Q: What is the starting design, and how does it sit on its target, a carboxypeptidase regulatory-like domain-containing protein from Alphaproteobacteria?

The target is: MSKADPAVRRQIEALIAVEIAAYPVGDRAGRMTVEAFKANLREPRPVTVNFSGGITQKCWSVTRGDGCYRVIYLPSAGYFSLCVESDFGPLDIGVHGDAIGCYASV

The starting binder is: QVQLVESGGGLVQPGGSLRLSCAASGFSVGKHGMIWVRQAPGKGPEWIAHIDGDRKYYRDDSTKGRFTISRDNAKNTLYLQMTSLKPEDTALYYCARAKKYGDTEKYRGPGTQVTVSS

A model of the two together, with the target as the first chain:
């Protein structure tokens, strides 16, 4: 297990905490979105993700691993991405940004 | 029994066009996320396009604007329309269905070969 893993996990958790705290909840839609995201949030865990160009990278899954979609964090880029699960592993489908935005895009 | 069978591949000159088809059985293509993936010899699998509901997603680098994913729910068939083909598009093209993590059922076909060469 890498010495960097706990530091990266703490960084991801901090980013998500800031995002949740700043998310607009003044209306019902915003409150429902953030609550649904929180319900699907899981401890960041390493995964290997397939990107365009046939490139694979080690990333961190932050939502439930038993759905067809997962939100992942890409340390090399510093942002979150949406992946679809398949027989080819998780596939980055080009939806990038903050974690809630990725989650809510599906 | 879930089955996916790709067809429509072949040898084509640069600048040419092909439409790949993926005939599905055992599930409805309209009720699931569907995916095109390609794999060239010696390379890892490369995501191309994804359709789920009314949403379409494309890789936005080497295939930008050249490939279109679609489906015909009545025929239970997924399509990939490819235009302006280049030698770097040469690969085995696979149809796949999105699946939940941990699902052991196989949701991909055997692939159809596309070869772009002068």
């Amino acid at each position: 297990m890498s010495k960097a893993d706990p530091a990266v996990r703490r960084q991801i958790e901090a980013l998500i905490a800031v995002e949740i705290a700043a998310y607009p909840v003044g209306d019902r839609a915003g409150r429902m979105t953030v609550e649904a995201f929180k319900a699907n949030l899981r401890e960041p865990r390493p995964v290997t993700v397939n990107f365009s160009g046939g490139i694979t990278q080690k990333c961190w899954s932050v939502t439930r691993g038993d759905g067809c979609y997962r939100v992942i964090y890409l340390p090399s880029a510093g942002y979150f991405s949406l992946c679809v699960e398949s027989d080819f592993g998780p596939l980055d489908i080009g939806v990038h940004g903050d974690a809630i935005g990725c989650y809510a895009s599906v | 029994q879930v089955q996916l069978v790709e067809s429509g591949g072949g040898l084509v000159q640069p600048g040419g066009s092909l439409r790949l088809s993926c005939a599905a059985s055992g599930f409805s293509v309209g009720k699931h996320g569907m995916i095109w993936v390609r794999q060239a010899p010696g390379k890892g699998p490369e995501w191309i396009a994804h359709i789920d509901g009314d949403r379409k997603y494309y890789r936005d680098d080497s295939t930008k604007g050249r490939f279109t994913i679609s489906r015909d729910n009545a025929k239970n068939t997924l399509y990939l329309q490819m235009t302006s083909l280049k030698p770097e598009d040469t690969a085995l093209y696979y149809c796949a269905r999105a699946k939940k993590y941990g699902d052991t059922e196989k949701y991909r076909g055997p692939g159809t070969q596309v070869t772009v060469s002068s």

A: The binder is a nanobody, and both chains are numbered sequentially, without an antibody scheme. All structures and binding effects here are computed predictions, not measurements.

The binder's framework residues V37, P45, Y94 and R108 surround target F88, while its I35 and W47 cover target V84, L91 and I93. In CDR2, H50 and D52 hydrogen-bond to target Y69. In CDR3, K99 pairs backbones with target E85 and forms a salt bridge with target D87.

Q: What do the binder replacements H50→Y, K99→R and Y101→S do together?

A: They are predicted to impair binding severely. Originally, H50 touches target Y69 and I93, K99 lies along target E85 to D87, and Y101 rests on target E85. The variant has no reliable pose, so its contacts cannot show which replacement is responsible.

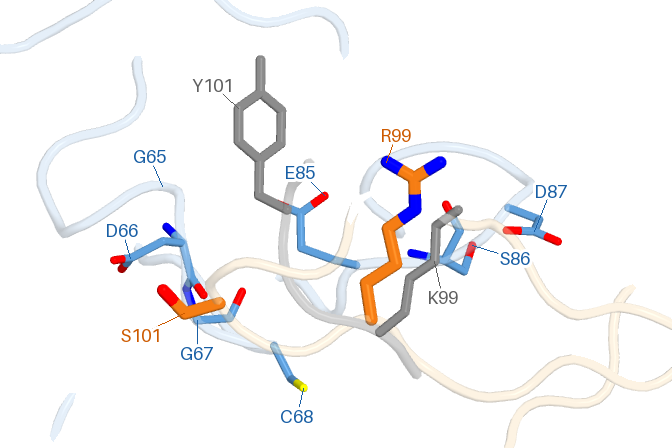
K99→R and Y101→S, overlaid on the earlier pose near target G67, E85 and D87, with old side chains gray, new ones orange and target residues blue. Each close-up shows one of several predicted models, with close polar atoms joined by dashes; the text follows the consensus of the predictions, so the two can differ.

Q: Back on the starting design, what about E105→L in CDR3?

A: This is predicted to impair binding sharply. E105 only grazes target D87, and the leucine variant cannot be placed with confidence. The contacts do not explain so large an effect.

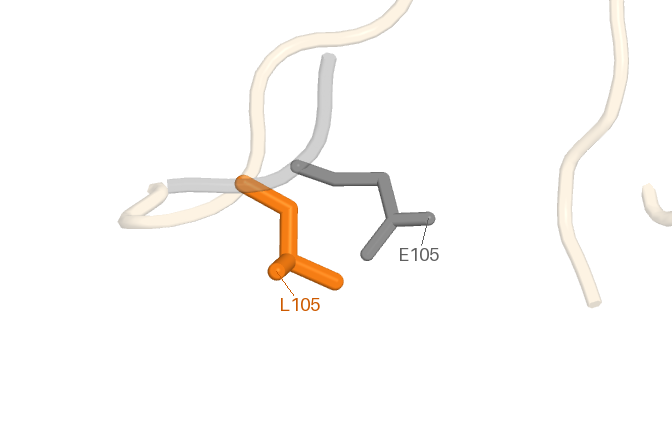
E105→L, with no target residue close enough to draw.

Q: And K99→Y alone?

A: It too is predicted to impair binding greatly, leaving no dependable pose. Tyrosine lacks the positive charge that pairs lysine with target D87, which plausibly accounts for some of the loss.

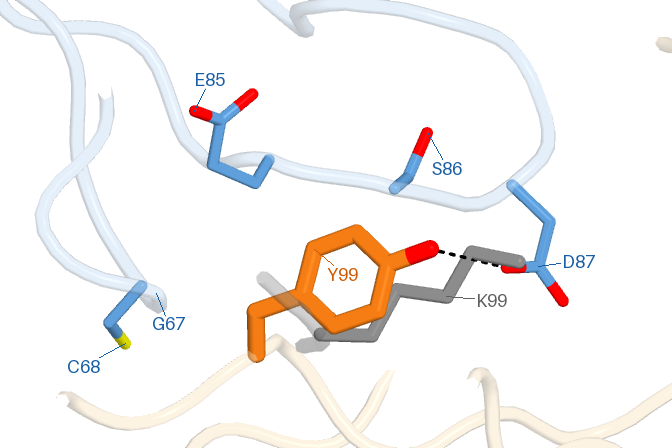
K99→Y beside target E85, S86 and D87.

Q: How does a step combining D52→M, K99→N and K100→I fare?

A: Predicted binding is badly impaired, and the new contacts are uncertain. Methionine is a poor substitute in D52's hydrogen bond to target Y69, asparagine cannot form K99's salt bridge, and isoleucine changes the side chain against target G67. Any of these could contribute.

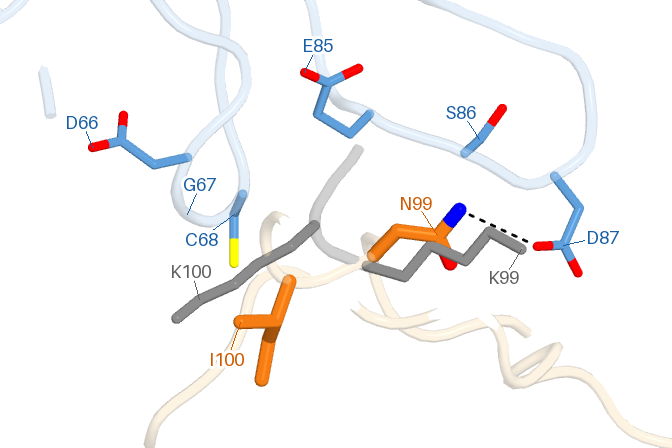
K99→N and K100→I near target G67, C68, E85 and D87.

Q: What does E105→Y do?

A: It is predicted to impair binding, though less than leucine. Like glutamate, tyrosine hardly reaches target D87. Binder W47 even gains a hydrogen bond to the backbone of target D92, so the contacts leave the loss unexplained.

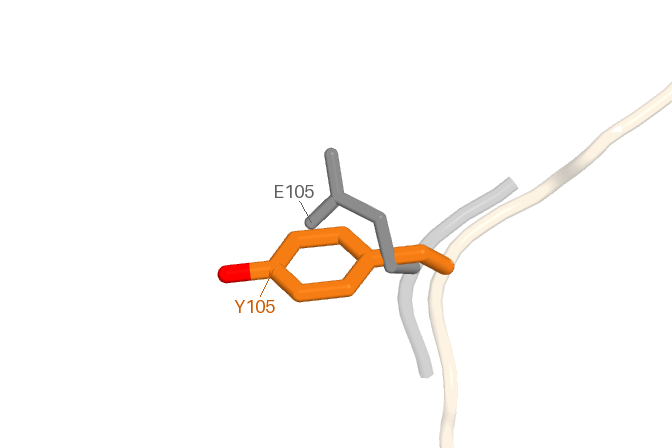
E105→Y, with no target residue within drawing range.

Q: What about Y57→D in CDR2?

A: Predicted binding is about unchanged. The tyrosine lies against target I93 and V95, which the shorter aspartate only brushes, while binder W47 picks up target D92. The ring appears dispensable.

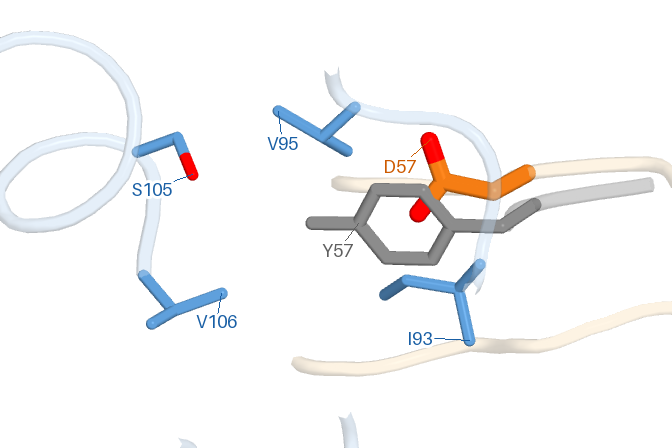
Y57→D near target I93 and V95.

Q: And K100→N in CDR3?

A: This makes little difference to predicted binding. Both side chains rest against target G67, suggesting that the charge is unnecessary here. The starting design remains the current lead.

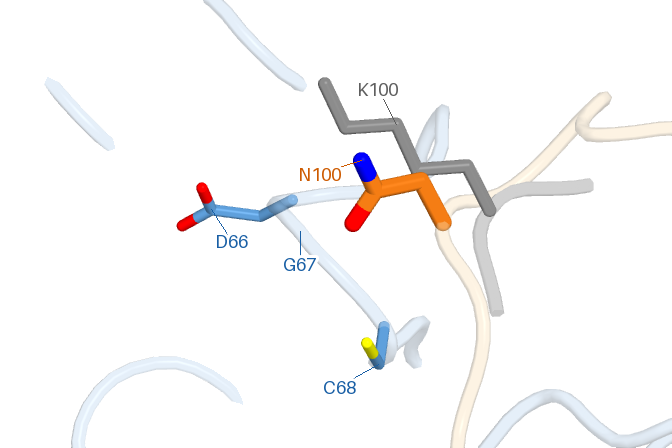
K100→N beside target D66, G67 and C68.

Q: What follows from H50→Y, R55→G and Y101→I?

A: This step is predicted to improve binding, and all three replacements enter the current lead. Y50 keeps histidine's contacts with target Y69 and I93 and adds target V84. I101 touches target G65 and R70 as well as E85. G55 gives up arginine's hold on target S105 and V106. Elsewhere, binder D52 loses its hydrogen bond to target Y69, and binder W47 gains one to target D92. No single replacement can take the credit.

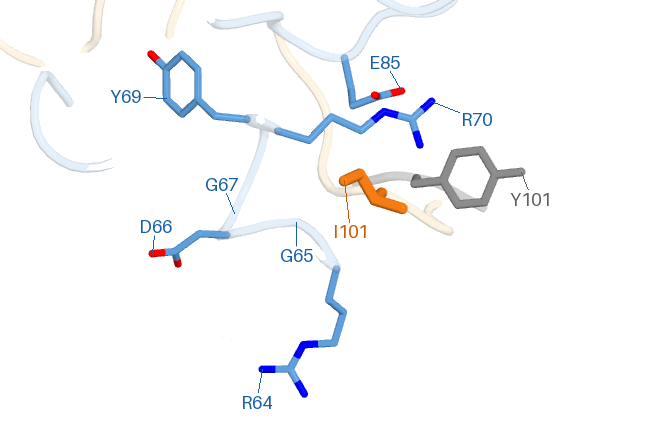
Y101→I near target G65, R70 and E85.

Q: On that lead, what do Y58→G, A98→I and K106→E do?

A: They are predicted to impair binding heavily and are dropped. Glycine removes Y58's packing against target I93 and V95, and E106 brings a negative charge near target D87, probably repelling it. I98 extends beyond alanine's contact with target C68 to target Y69 and V84, which might mean crowding. Their separate effects are unknown.

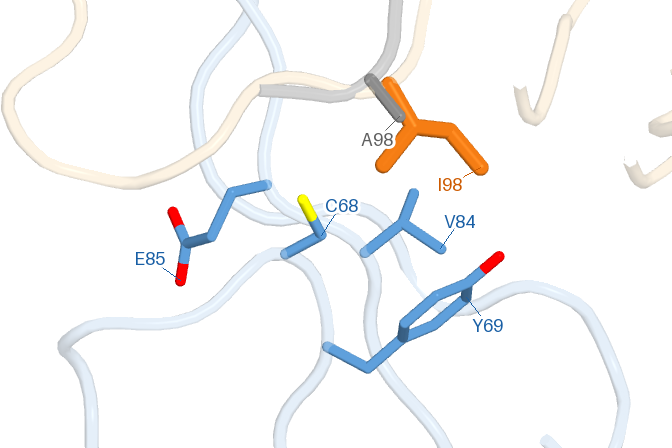
A98→I beside target C68, Y69 and V84.

Q: What about reversing a charge with E105→R?

A: Predicted binding stays about level, and the lead keeps E105. Arginine could attract target D87, but like glutamate it scarcely reaches that residue.

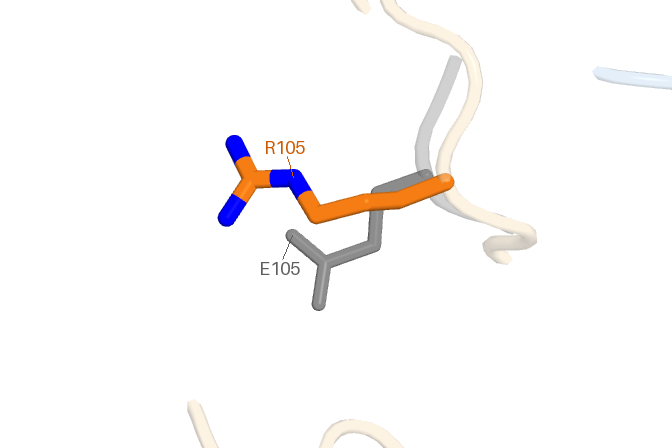
E105→R, with no target residue near enough to show.

Q: How do H32→Y, I101→S and D103→H fare?

A: Together they are predicted to impair binding. Binder positions 32 and 103 have no lasting target contact before or after. S101 hydrogen-bonds to target R70 but loses isoleucine's packing against target G65 and R70. That trade may be unfavorable, though the other replacements could act through loop shape.

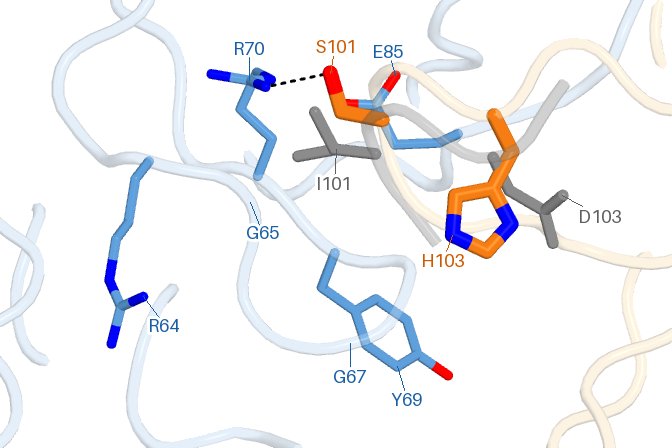
I101→S and D103→H, with target G65, R70 and E85.

Q: And I101→E alone?

A: Binding is predicted to be much the same, so I101 stays. Glutamate forms salt bridges with target R42 and R70 but no longer packs against target G65. The cost of pulling charges out of water may offset the new pairings.

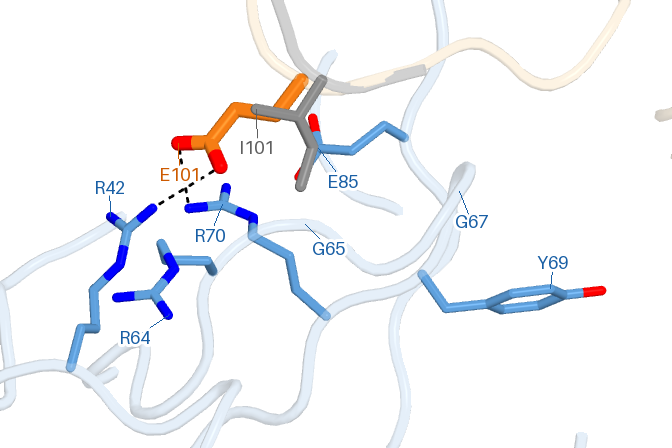
I101→E near target R42, R70 and E85.

Q: What does Y50→Q do in CDR2?

A: It is predicted to improve binding and joins the current lead. Glutamine keeps the hydrogen bond to target Y69 while shedding the ring's packing against target Y69, V84 and I93. Binder I35 shifts from target L91 to V84, binder G44 gains a backbone hydrogen bond with target G54, and binder W47 loses its bond to target D92. A slimmer, flexible polar side chain may let the surfaces settle together better.

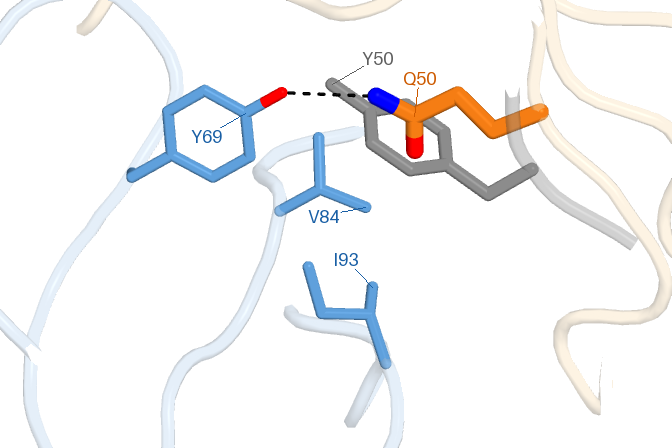
Y50→Q beside target Y69, V84 and I93.

Q: What if Q50→Y comes with K99→R and I101→S?

A: That step is predicted to impair binding, so the lead stands. R99 keeps lysine's contacts, but S101 loses packing against target G65 and E85 and a backbone hydrogen bond that I101 now makes with target G67. Y50 regains its ring contacts, yet it undoes a favorable replacement and probably shares the blame.

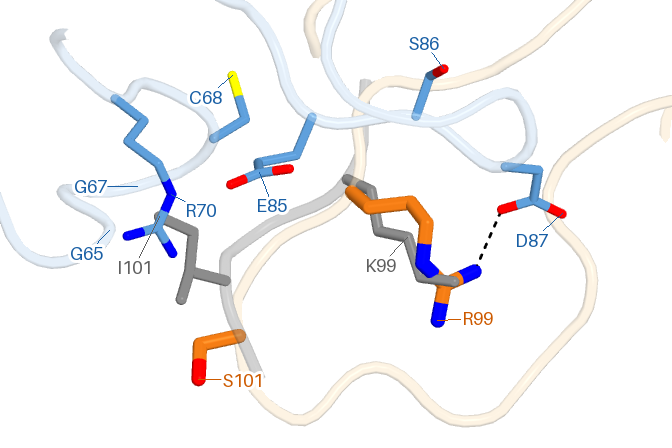
K99→R and I101→S near target G67, E85 and D87.

Q: How does E105→R behave with Q50 in place?

A: Again, predicted binding hardly moves. Both residues only skim target D87, and the replacement is not kept.

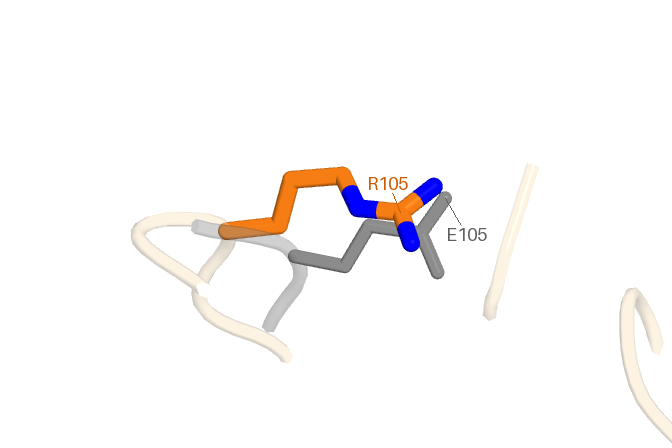
E105→R, with no target residue close enough to appear.

Q: What about K99→R, I101→E and E105→G, all in CDR3?

A: They are predicted to improve binding and are carried into the current lead. R99 preserves the backbone bond to target E85 and the salt bridge to target D87. E101 loses isoleucine's closer contacts and only brushes target R64, G65 and G67, without its earlier salt bridges. Position 105 remains at the fringe of target D87. Binder I35 regains target L91, while binder A96 leaves target F88. These contacts do not clearly explain the gain, which belongs to the combination.

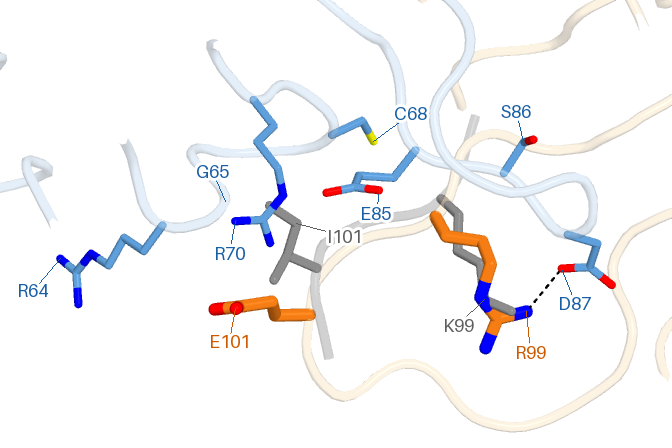
K99→R and I101→E near target R64, G65, E85 and D87.

Q: From there, what do Q50→Y, E101→G and G105→K do?

A: Predicted binding is strongly impaired, with no trustworthy pose. In the lead, Q50 hydrogen-bonds to target Y69 and touches target V84, while E101 and G105 are peripheral. The return of tyrosine may contribute, as may moving a flexible glycine within CDR3.

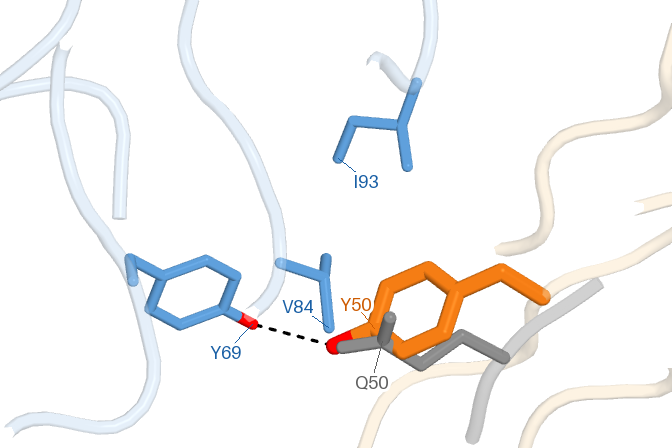
Q50→Y beside target Y69, V84 and I93.

Q: And D52→W in CDR2?

A: It leaves predicted binding about where it is and is not adopted. In this lead D52 again hydrogen-bonds to target Y69. Tryptophan does too, and adds packing against target C68 and Y69, while binder I35 loses target L91. The site seems to accept bulk without rewarding it.

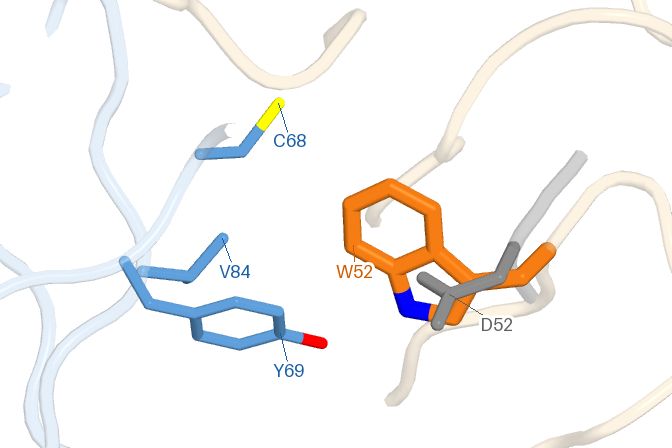
D52→W near target C68, Y69 and V84.

Q: Which design ranks highest overall?

A: The one carrying H50→Q, R55→G, K99→R, Y101→E and E105→G. It has a confidently modelled interface and is predicted to bind far better than the start.

Its sequence is: QVQLVESGGGLVQPGGSLRLSCAASGFSVGKHGMIWVRQAPGKGPEWIAQIDGDGKYYRDDSTKGRFTISRDNAKNTLYLQMTSLKPEDTALYYCARARKEGDTGKYRGPGTQVTVSS

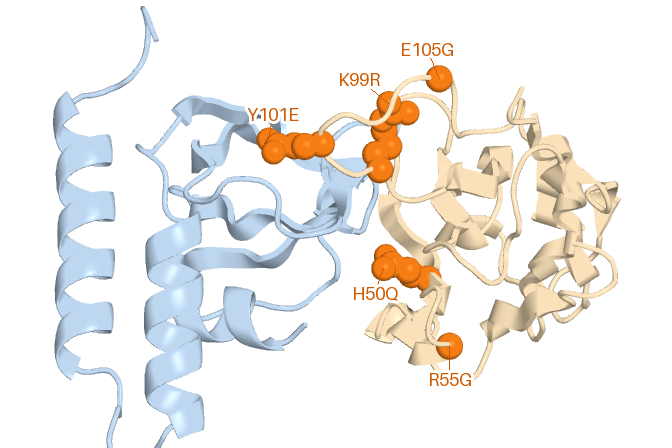
The whole final complex, with the target pale blue, the binder pale orange and side chains that differ from the start as orange spheres.

Q: So what does this target want from a binder?

A: The predictions favor designs that enclose target F88 with V37, P45, Y94 and R108, and cover target V84, L91 and I93 with the hydrophobic I35 and W47. Binder G44 and E46 add hydrogen bonds to the target backbone at G54 and G53. No step varies these binder positions, so their importance is inferred from structure.

At binder position 50, the predictions favor glutamine over tyrosine as the partner for target Y69. At 99, they favor a long, positive side chain, lysine or arginine, that reaches target D87 while the backbone pairs with target E85. Binder positions 52, 57 and 100 each tolerate a quite different side chain, and E101 and G105 are favored as part of a set with R99.

They disfavor tyrosine at binder position 99 and leucine or tyrosine at 105. Serine at 101, glycine at 58, bulk at 98 and an acid at 106 also merit caution, though each appears only in combined steps. Extra contacts alone, even salt bridges, do not reliably improve predicted binding.